Sequence Changes in a Minibinder against a Ferric Uptake Regulation Protein

The target is the ferric uptake regulation protein (Fur) from Parvularcula, a member of a family of iron-responsive transcription regulators; the sequence shown may be one domain of it. The binder is a minibinder of 65 residues. Complex structures and judgements of binding alike are computed, and nothing here is measured.

Target sequence: MSHTAAVAQDRPVSMRPRMTRNDRAVLGCLEDLARPMKAYELLECLREHGINAPMTVYRALARLTDRGLVRKIESLNAYYALPGEARGECAAFLICRHCEALSFRKVDAAAVSGLVGDLDISDAYIELTTDCLSEESVLLSGGCRKQ

Starting design: MPPRLRLEFRPESPLPGSTSVSLRLPDDELDATARLEPVDPNELVFRIRVDGRLVMTVHIRVRAR

A model of the two together, with the target as the first chain:
């Protein structure tokens, strides 16, 4: 009679995106703060989780960005975990030039199509630097005149 | 549900390259210059300036082909 103690069925059938343990740790750090983090801040957070190699972090950021879960905010040189409502065709990130506070708005993809005509857009976003954020006037009525 | 920002670009000439563009916002319409900076074959970055000051960057990824 055969011995059947060894069952090699520990691996589930993967039906999920291919997030590694390091990917989840990086995303978790970004989500916990819910604000953009500079690379050095993120590296420090992850050292507390036993991740010390900068290239490991940068590769995870690249994968997370490719999957639409993270966005590098160029004007801040920082990384932001996209909340679900910011995922989609187009978002605008409004950034205060004084305190670097970030908020976001949805933008119709048709708005950016005016810049590119008939090109097939797979992803788009806008960075918009302001003096003060207002729900009625994003670039401020009269621009930066109050400063 | 995130608030919407309504905006419209009305370029005066075909892109790419520097061009004059009217940027329409909810409370304003600005005469701007849009400059295209190709990052790679599938990514376009437009830098939008009003009176020489950078006010907006638009990042667009296009599908290959």
């Amino acid at each position: 009679m055969s011995h059947t103690a060894a069952v090699a069925q520990d691996r589930p059938v993967s039906m999920r995106p291919r997030m590694t343990r390091n990917d989840r740790a990086v995303l978790g750090c970004l989500e916990d703060l819910a604000r953009p983090m500079k690379a050095y801040e993120l590296l420090e957070c992850l050292r507390e989780h036993g991740i010390n190699a900068p290239m490991t972090v940068y590769r995870a950021l690249a994968r997370l960005t490719d999957r639409g879960l993270v966005r590098k905010i160029e004007s801040l040189n920082a990384y932001y975990a996209l909340p679900g409502e910011a995922r989609g065709e187009c978002a605008a990130f409004l950034i205060c030039r004084h305190c670097e506070a970030l908020s976001f708005r949805k933008v119709d993809a048709a708005a950016v199509s005016g810049l590119v005509g008939d090109l097939d857009i797979s992803d788009a976003y806008i960075e918009l630097t302001t003096d003060c954020l207002s729900e009625e006037s994003v670039l401020l009525s009269g621009g930066c005149r109050k400063q | 549900m995130p608030p919407r920002l309504r905006l419209e670009f009305r370029p005066e000439s075909p892109l790419p390259g520097s061009t004059s563009v009217s940027l329409r916002l909810p409370d304003d319409e600005l005469d701007a210059t849009a400059r295209l900076e190709p990052v790679d074959p599938n990514e376009l970055v437009f830098r939008i300036r009003v009176d020489g000051r950078l006010v907006m960057t638009v990042h667009i990824r296009v599908r290959a082909r």

The starting design lies with its fifth strand alongside the target strand that runs from Ser122 to Thr129, and the two are joined by a ladder of backbone hydrogen bonds. Met56, Val58, Ile60 and Val62 of the binder turn greasy side chains towards the target, where Phe9, Leu15 and Phe46 join them around target Leu115. The loop before the first strand reaches target Phe104, Arg105 and Lys106. Charged pairs sit around this core: Arg47 with target Glu74, Arg63 with target Asp120, and Arg4 with target Asp108. Each mutant below is compared with the incumbent, the best design so far, which at first is this one.

1. Versus the incumbent, the mutant with tyrosine in place of Arg53 and methionine in place of Arg63 is predicted to bind about equally well, and the incumbent stays. Arg53, in strand 5, lies near target Arg97, a like charge; Tyr53 makes no lasting contact. Arg63, in the closing loop, forms a salt bridge with target Asp120 and a hydrogen bond to the backbone of target Ile121. Met63 loses both but keeps its backbone bond to Asp120 and its contact with target Ser122. Relief from the like charge may offset the lost salt bridge, though the pair is not separated.

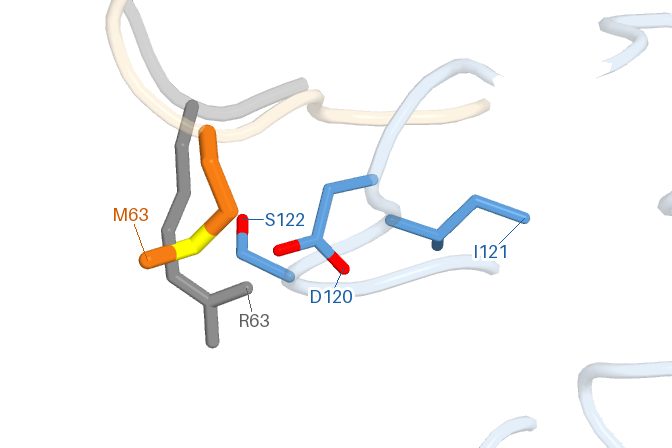
Close-up of methionine (orange) in place of Arg63 (gray), with target Asp120, Ile121 and Ser122 in blue. Each close-up shows one of several predicted models, with close polar atoms joined by dashes; a bond that most other predictions lack is treated as absent in the text.

2. Given threonine in place of Arg4 and isoleucine in place of Val55, the model would expect improved binding, and this mutant becomes the incumbent. Arg4, in the first loop, pairs with target Asp108 but also lies against target Lys106; Thr4 gives up the salt bridge and only grazes Lys106. Ile55, in strand 5, keeps the backbone bond to target Thr129, while Val58 loses its contact with target Val112. The contacts show no clear gain. Removing one positive charge from beside another may help, but the two changes are not told apart.

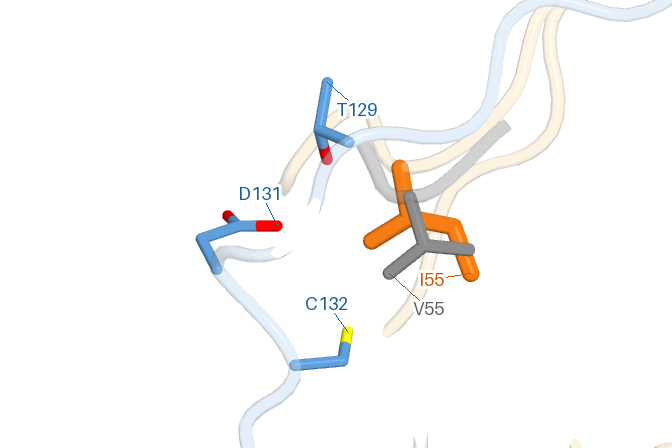
Close-up of isoleucine in place of Val55, with target Thr129, Asp131 and Cys132.

3. The mutant with aspartate in place of Phe46 and asparagine in place of Ile60 probably binds the target far worse, so the incumbent stays. Phe46, in strand 4, covers target Leu115 and Val116; Ile60, in strand 5, covers target Val116 and Ile121. The model no longer places the mutant reliably, so its new contacts cannot be read. The likely reason is that a charged and a polar side chain now face a greasy surface that offers them little in return.

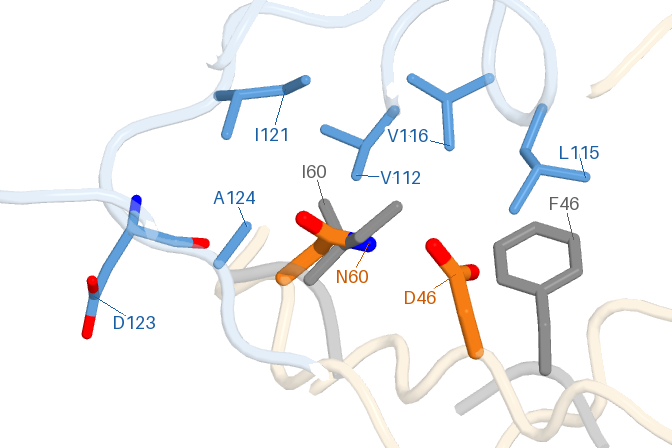
Close-up of aspartate in place of Phe46 and asparagine in place of Ile60, laid onto the earlier design's pose, with target Val112, Leu115, Val116, Ile121, Asp123 and Ala124.

4. Lysine in place of Leu15, together with alanine in place of Asp28, has almost no predicted effect on binding, and the incumbent stays. Leu15, in a loop, rests on target Leu115, a contact Lys15 does not keep. Position 28, in strand 3, has no steady contact before or after. Elsewhere Phe9 gains target Gly114, and Asp27 gains a hydrogen bond to target Ser137. These gains may balance the lost greasy contact.

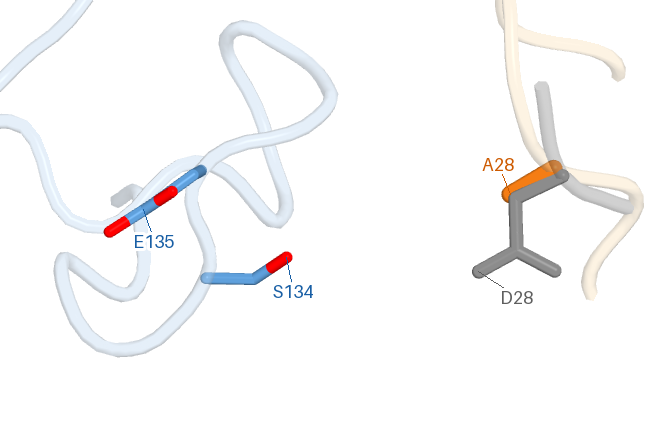
Close-up of alanine in place of Asp28, with target Ser134 and Glu135.

5. Versus the incumbent, the mutant with isoleucine in place of both Leu7 and Thr57 is predicted to bind better, and it becomes the incumbent. Leu7, in the first loop, touches target Ala111 and Ile126; Ile7 keeps only Ile126. Thr57, in strand 5, has just a backbone bond to target Glu127. Ile57 keeps that bond and adds side-chain contact with target Glu74 and Glu127, while His59 loses its contact with Glu74. The larger side chain at 57 may cover more of the target, but neither change is tested alone.

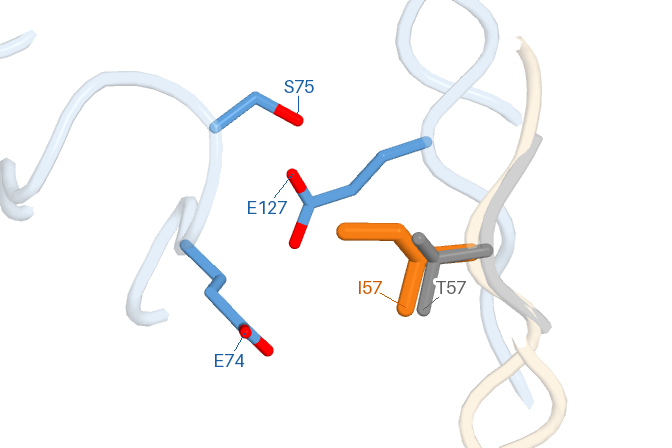
Close-up of isoleucine in place of Thr57, with target Glu74, Ser75 and Glu127.

6. Given isoleucine in place of Pro11 and tyrosine in place of Arg63, the model would expect greatly diminished binding, and the incumbent stays. Pro11, in strand 1, sits against target Gly114, and Arg63 holds its salt bridge with target Asp120. The mutant has no dependable predicted placement. Losing the charge at 63 is not an obvious explanation, since Met63 is tolerated in the first mutant, and the contacts do not say which change does the harm.

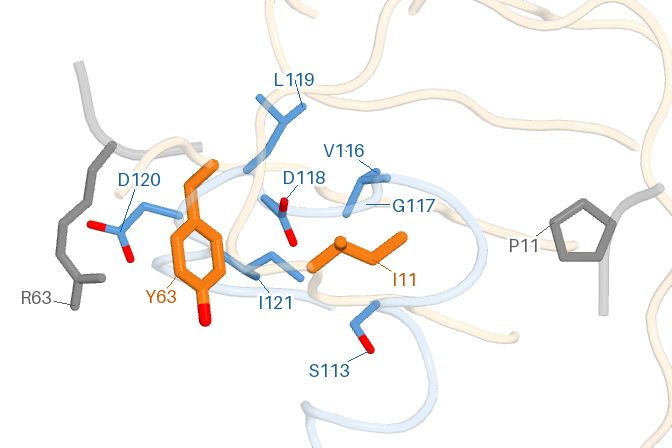
Close-up of isoleucine in place of Pro11 and tyrosine in place of Arg63, laid onto the earlier design's pose, with target Ser113, Val116, Gly117, Asp118, Leu119, Asp120 and Ile121.

7. The mutant with phenylalanine in place of Leu30, proline in place of His59 and lysine in place of Arg63 probably binds the target far worse; the incumbent stays. Leu30, in strand 3, has no steady contact to lose, and Lys63 keeps the positive charge. His59, in strand 5, touches target Tyr125, shares a backbone bond with it and forms a hydrogen bond to target Glu127. The predicted placement is again unreliable. Proline's rigid ring generally suits the middle of a strand poorly, which makes it a suspect but not a proven cause.

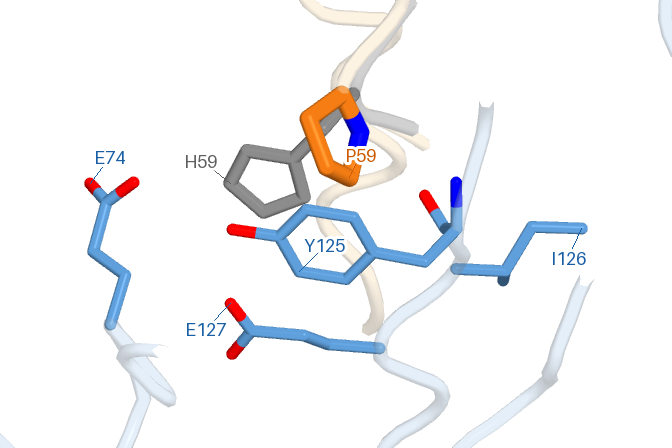
Close-up of proline in place of His59, laid onto the earlier design's pose, with target Glu74, Tyr125, Ile126 and Glu127.

8. Histidine in place of Phe9, glutamate in place of Ile55 and alanine in place of Val62 are together predicted to weaken binding severely, so the incumbent stays. Phe9, in strand 1, covers target Ala111, Val112 and Leu115. In strand 5, Ile55 has its backbone bond to target Thr129, and Val62 rests on target Leu119. No trustworthy placement survives. All three changes reduce greasy surface, a plausible shared reason, though their shares cannot be divided.

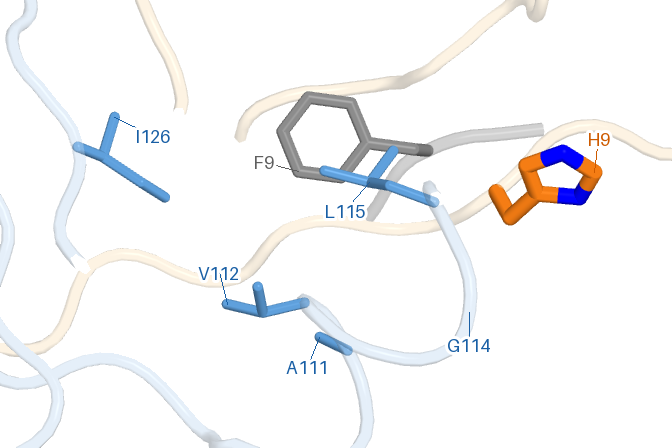
Close-up of histidine in place of Phe9, with target Ala111, Val112, Gly114, Leu115 and Ile126.

9. Versus the incumbent, the mutant with valine in place of Ile55 and proline in place of His59 is predicted to bind far worse, and the incumbent stays. Val55 merely restores the residue of the starting design, where it shares the same backbone bond with target Thr129. Pro59 replaces the side chain that reaches target Tyr125 and Glu127. The mutant's placement is too uncertain to read contacts from, but the proline looks the likelier cause.

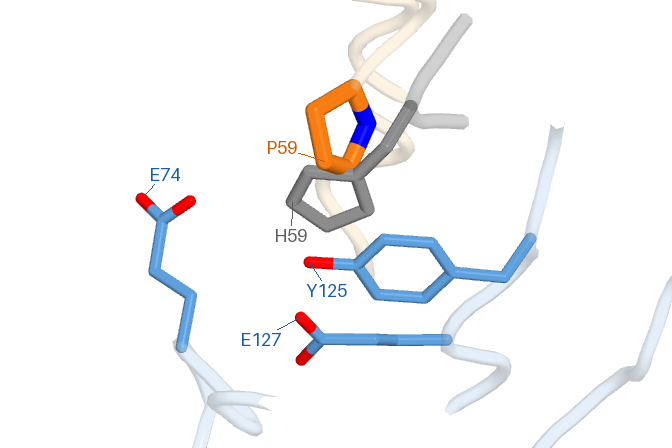
Close-up of proline in place of His59, laid onto the earlier design's pose, with target Glu74, Tyr125 and Glu127.

10. Given alanine in place of Pro11 and proline in place of His59, the model would expect much poorer binding; the incumbent stays. Pro11 loses its ring beside target Gly114, and His59 its polar side chain beside target Tyr125 and Glu127. Once more the model cannot settle the complex. The result fits a poor match between proline and strand 5, but Ala11 may contribute.

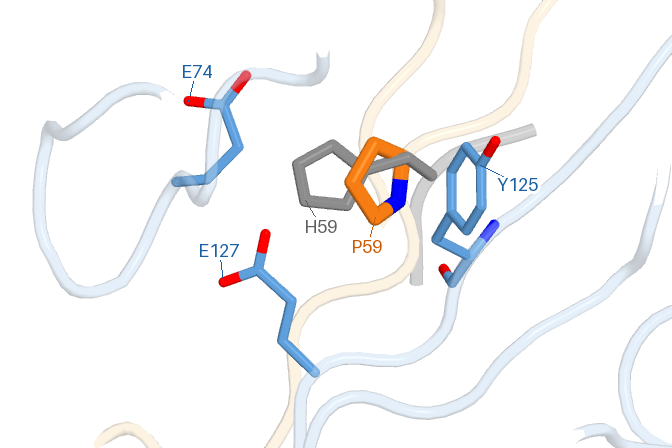
Close-up of proline in place of His59, with target Glu74, Tyr125 and Glu127.

11. The mutant with proline in place of His59 and lysine in place of Arg63 probably binds the target far worse, and the incumbent stays. Here the contacts can be read. Pro59 still touches target Tyr125, keeps the backbone bond to it and adds target Glu74, but the hydrogen bond to target Glu127 is gone. Lys63 keeps its backbone bond to target Asp120 but not the salt bridge, nor the bond to the backbone of target Ile121. Arg47 also loses its salt bridge with Glu74, while Ile57 gains target Ser75. The loss of several polar and charged pairings probably outweighs the small gains.

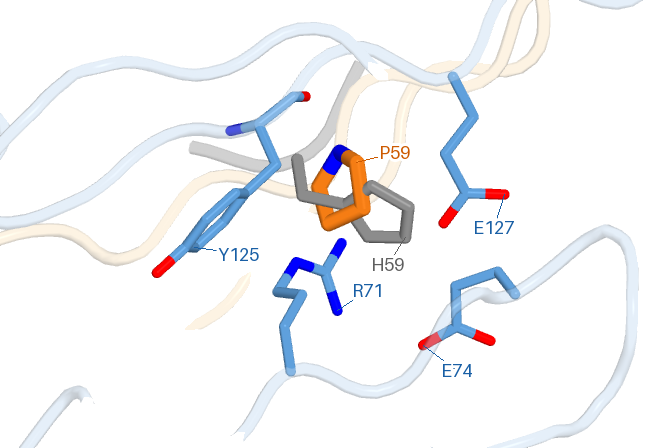
Close-up of proline in place of His59, with target Arg71, Glu74, Tyr125 and Glu127.

12. Methionine in place of Ile55 and isoleucine in place of His59 are together predicted to weaken binding, so the incumbent stays. Met55 keeps the backbone bond to target Thr129. Ile59 keeps the one to target Tyr125 but loses the side-chain contact there and the hydrogen bond to target Glu127. Arg47 again parts from target Glu74, while Arg53 and Arg61 gain contact with target Arg97 and Asp123. A greasy side chain cannot replace histidine's hydrogen bond, which may explain part of the loss.

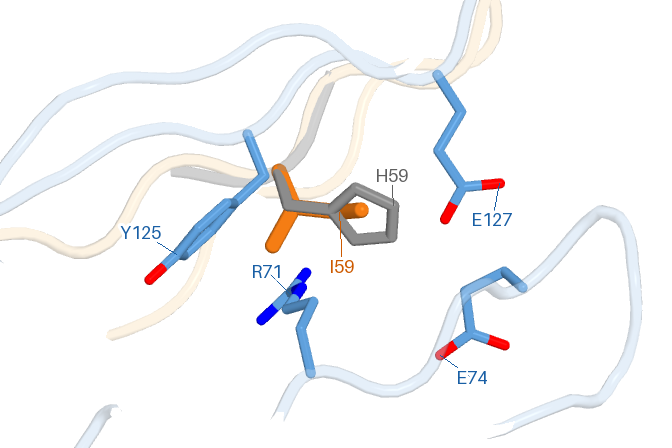
Close-up of isoleucine in place of His59, with target Arg71, Glu74, Tyr125 and Glu127.

13. Versus the incumbent, the mutant with aspartate in place of Pro3, alanine in place of Pro16 and phenylalanine in place of Leu30 is predicted to bind better, and it becomes the incumbent. Pro3, in the first loop, touches target Arg105 and shares a backbone bond with target Lys106; Asp3 keeps only the bond. Positions 16 and 30 have no steady contact before or after, yet Leu15 gains target Val116 and Leu119. A negative charge may suit the basic neighbourhood of Arg105 and Lys106, although no salt bridge appears and the credit remains shared.

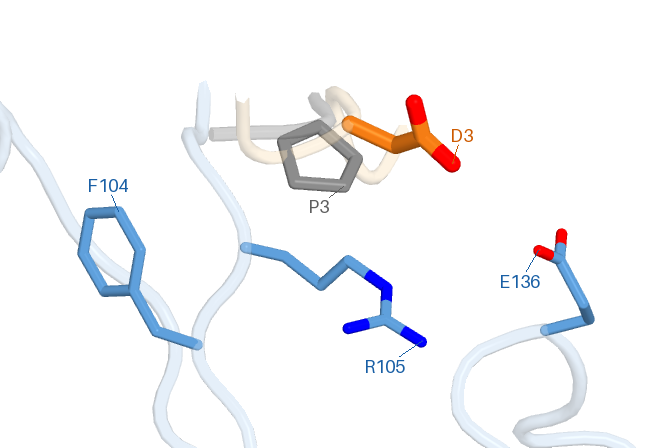
Close-up of aspartate in place of Pro3, with target Phe104, Arg105 and Glu136.

14. Given leucine in place of Pro14, tyrosine in place of Phe30 and methionine in place of Phe46, the model would expect diminished binding, and the incumbent stays. Position 14, in a loop, makes only passing contacts either way. Tyr30 reaches target Val138 and Leu139, and Arg61 gains a salt bridge with target Asp66. Met46, however, keeps target Leu115 but loses Val116, and Ile7, Phe9 and Pro11 lose their contacts with target Ile126, Val112 and Gly114. Losing the broad aromatic ring at 46 may matter more than the gains at the edge.

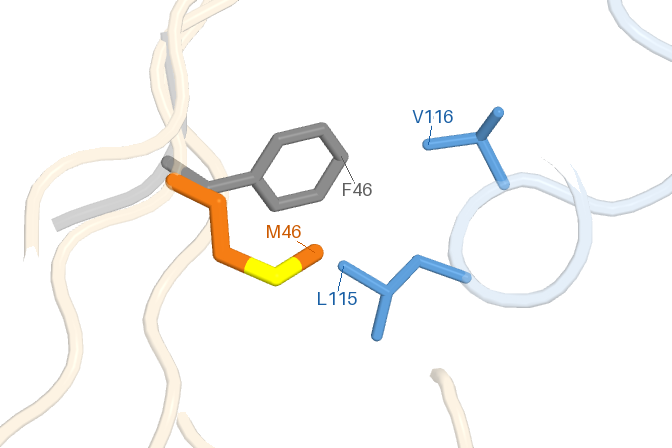
Close-up of methionine in place of Phe46, with target Leu115 and Val116.

15. The mutant with alanine in place of Leu5, serine in place of Pro11 and glutamate in place of Arg61 probably binds the target worse, and the incumbent stays. Ala5, in the first loop, keeps the backbone bond to target Lys106 but loses contact with target Arg105. Ser11 makes only slight contact with target Gly114. Glu61, in strand 5, keeps its backbone bonds to target Ser122 and Asp123 but brings a negative charge close to Asp123. That repulsion is a likely contributor, alongside the two trimmed side chains.

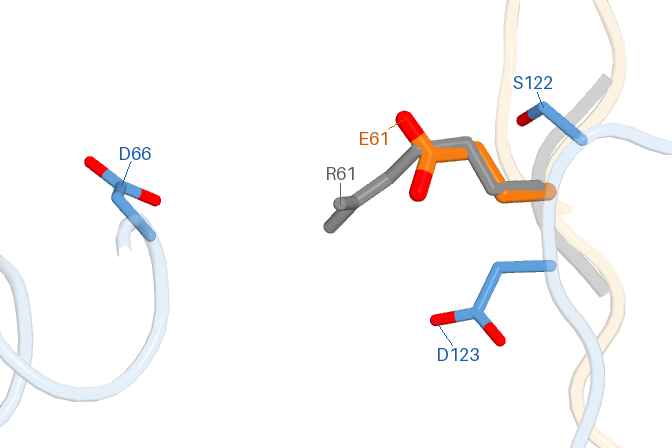
Close-up of glutamate in place of Arg61, with target Asp66, Ser122 and Asp123.

16. Glutamate in place of Ile7, with asparagine in place of Asp51, is predicted to weaken binding severely; the incumbent stays. Ile7 rests on target Ile126, whereas Asp51, in a loop, has no steady contact. The complex loses its reliable placement. Suspicion falls on Glu7, which sets a charge against a greasy neighbour, though the changes are not tested apart.

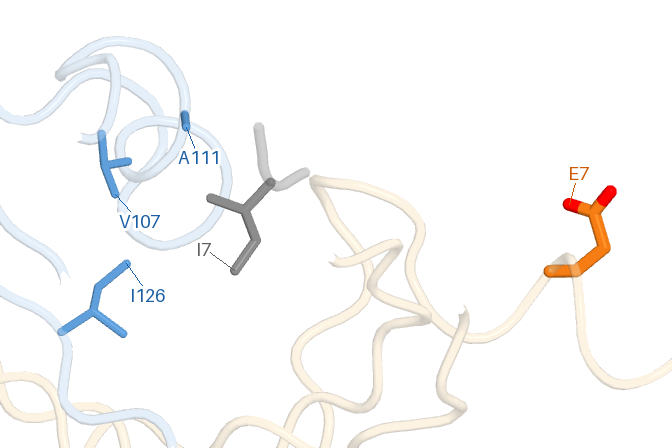
Close-up of glutamate in place of Ile7, laid onto the earlier design's pose, with target Val107, Ala111 and Ile126.

17. Versus the incumbent, the mutant with tyrosine in place of Phe46, serine in place of Asp51 and methionine in place of Val62 is predicted to bind about equally well, and the incumbent stays. Tyr46 loses target Val116 but still covers target Leu115 and gains a hydrogen bond to its backbone. Met62 keeps Val62's contact with target Leu119, and position 51 remains without contact. Tyrosine keeps an aromatic ring at 46, which may be why little changes.

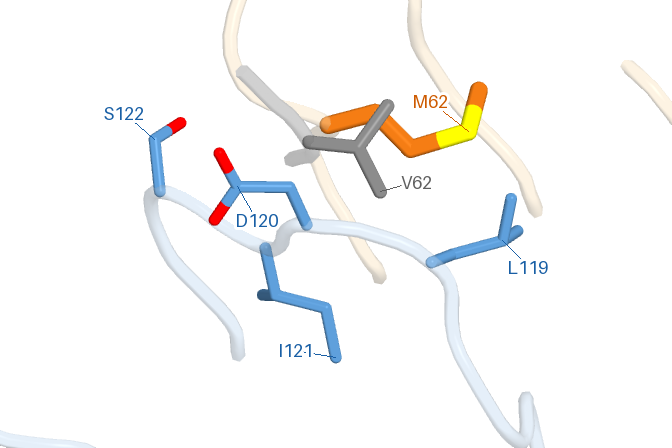
Close-up of methionine in place of Val62, with target Leu119, Asp120, Ile121 and Ser122.

18. Given leucine in place of both Pro11 and Phe30 and glutamate in place of Arg47, the model would expect diminished binding, and the incumbent stays. Leu11 trades target Gly114 for Leu115, and position 30 still touches nothing steadily. Arg47, in strand 4, loses its salt bridge with target Glu74. Leu15 loses target Val116 and Leu119, and Ile57 loses Glu74, while His59 gains contact with Glu74 and a hydrogen bond to target Tyr125. Placing one acid near another is a probable part of the cost.

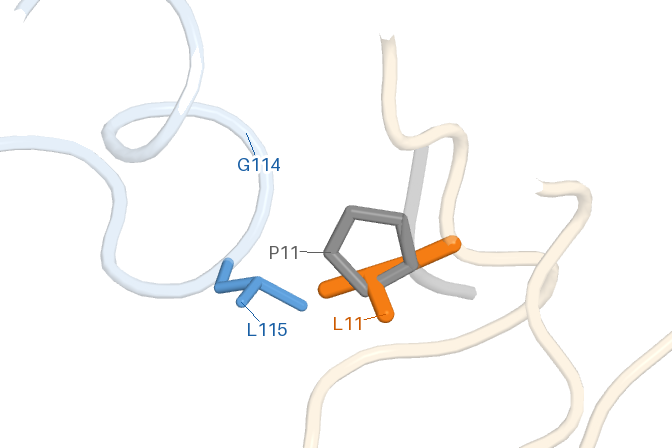
Close-up of leucine in place of Pro11, with target Gly114 and Leu115.

The best design overall is therefore the mutant of paragraph 13, which carries Asp3, Thr4, Ile7, Ala16, Phe30, Ile55 and Ile57. It is predicted to bind far better than the starting design, and its modelled interface is confident.

Final design: MPDTLRIEFRPESPLAGSTSVSLRLPDDEFDATARLEPVDPNELVFRIRVDGRLIMIVHIRVRAR

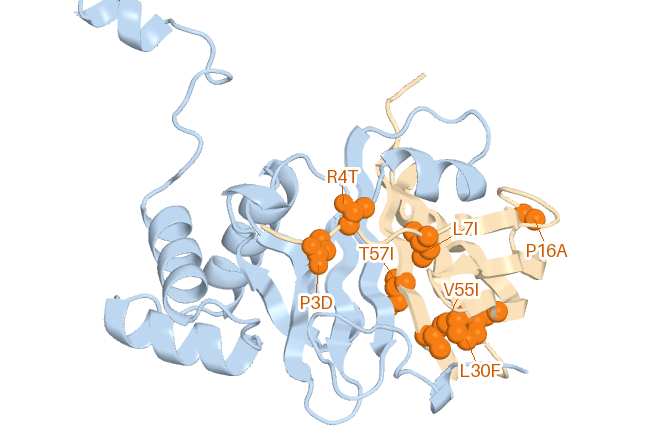
The whole final complex, with the target in pale blue, the binder in pale orange, and the side chains that differ from the start as orange spheres.

The predictions favor a binder that serves three kinds of surface on this target. The first is the greasy patch formed by target Val112, Leu115, Val116, Leu119, Ile121 and Ile126. It calls for Phe9, an aromatic residue at 46, and aliphatic side chains at 7, 58, 60 and 62. Tyrosine at 46 and methionine at 62 appear tolerable, whereas polar or charged replacements at 7, 9, 46 and 60 occur only in mutants that fare far worse.

The second is the target strand from Ser122 to Thr129, which wants an unbroken partner in strand 5. Isoleucine at 55 and 57 occurs in improved designs, and His59 is best kept: every mutant with proline there is far worse, and the one with isoleucine is worse, though always in company with other changes.

The third is the charged rim. Arg47 suits target Glu74 and Arg61 suits the surroundings of target Asp123; glutamate at either place accompanies weaker predicted binding. Arg63 pairs with target Asp120, but its importance is less certain, because methionine there is tolerated once. Near target Arg105 and Lys106, shedding positive charge at 4 and adding negative charge at 3 both occur in improved mutants, while Leu5 is worth keeping. Pro11 also seems best left alone, since none of its four replacements appears in a better design. Positions 16, 28 and 51 lie away from the steady contacts and probably matter less.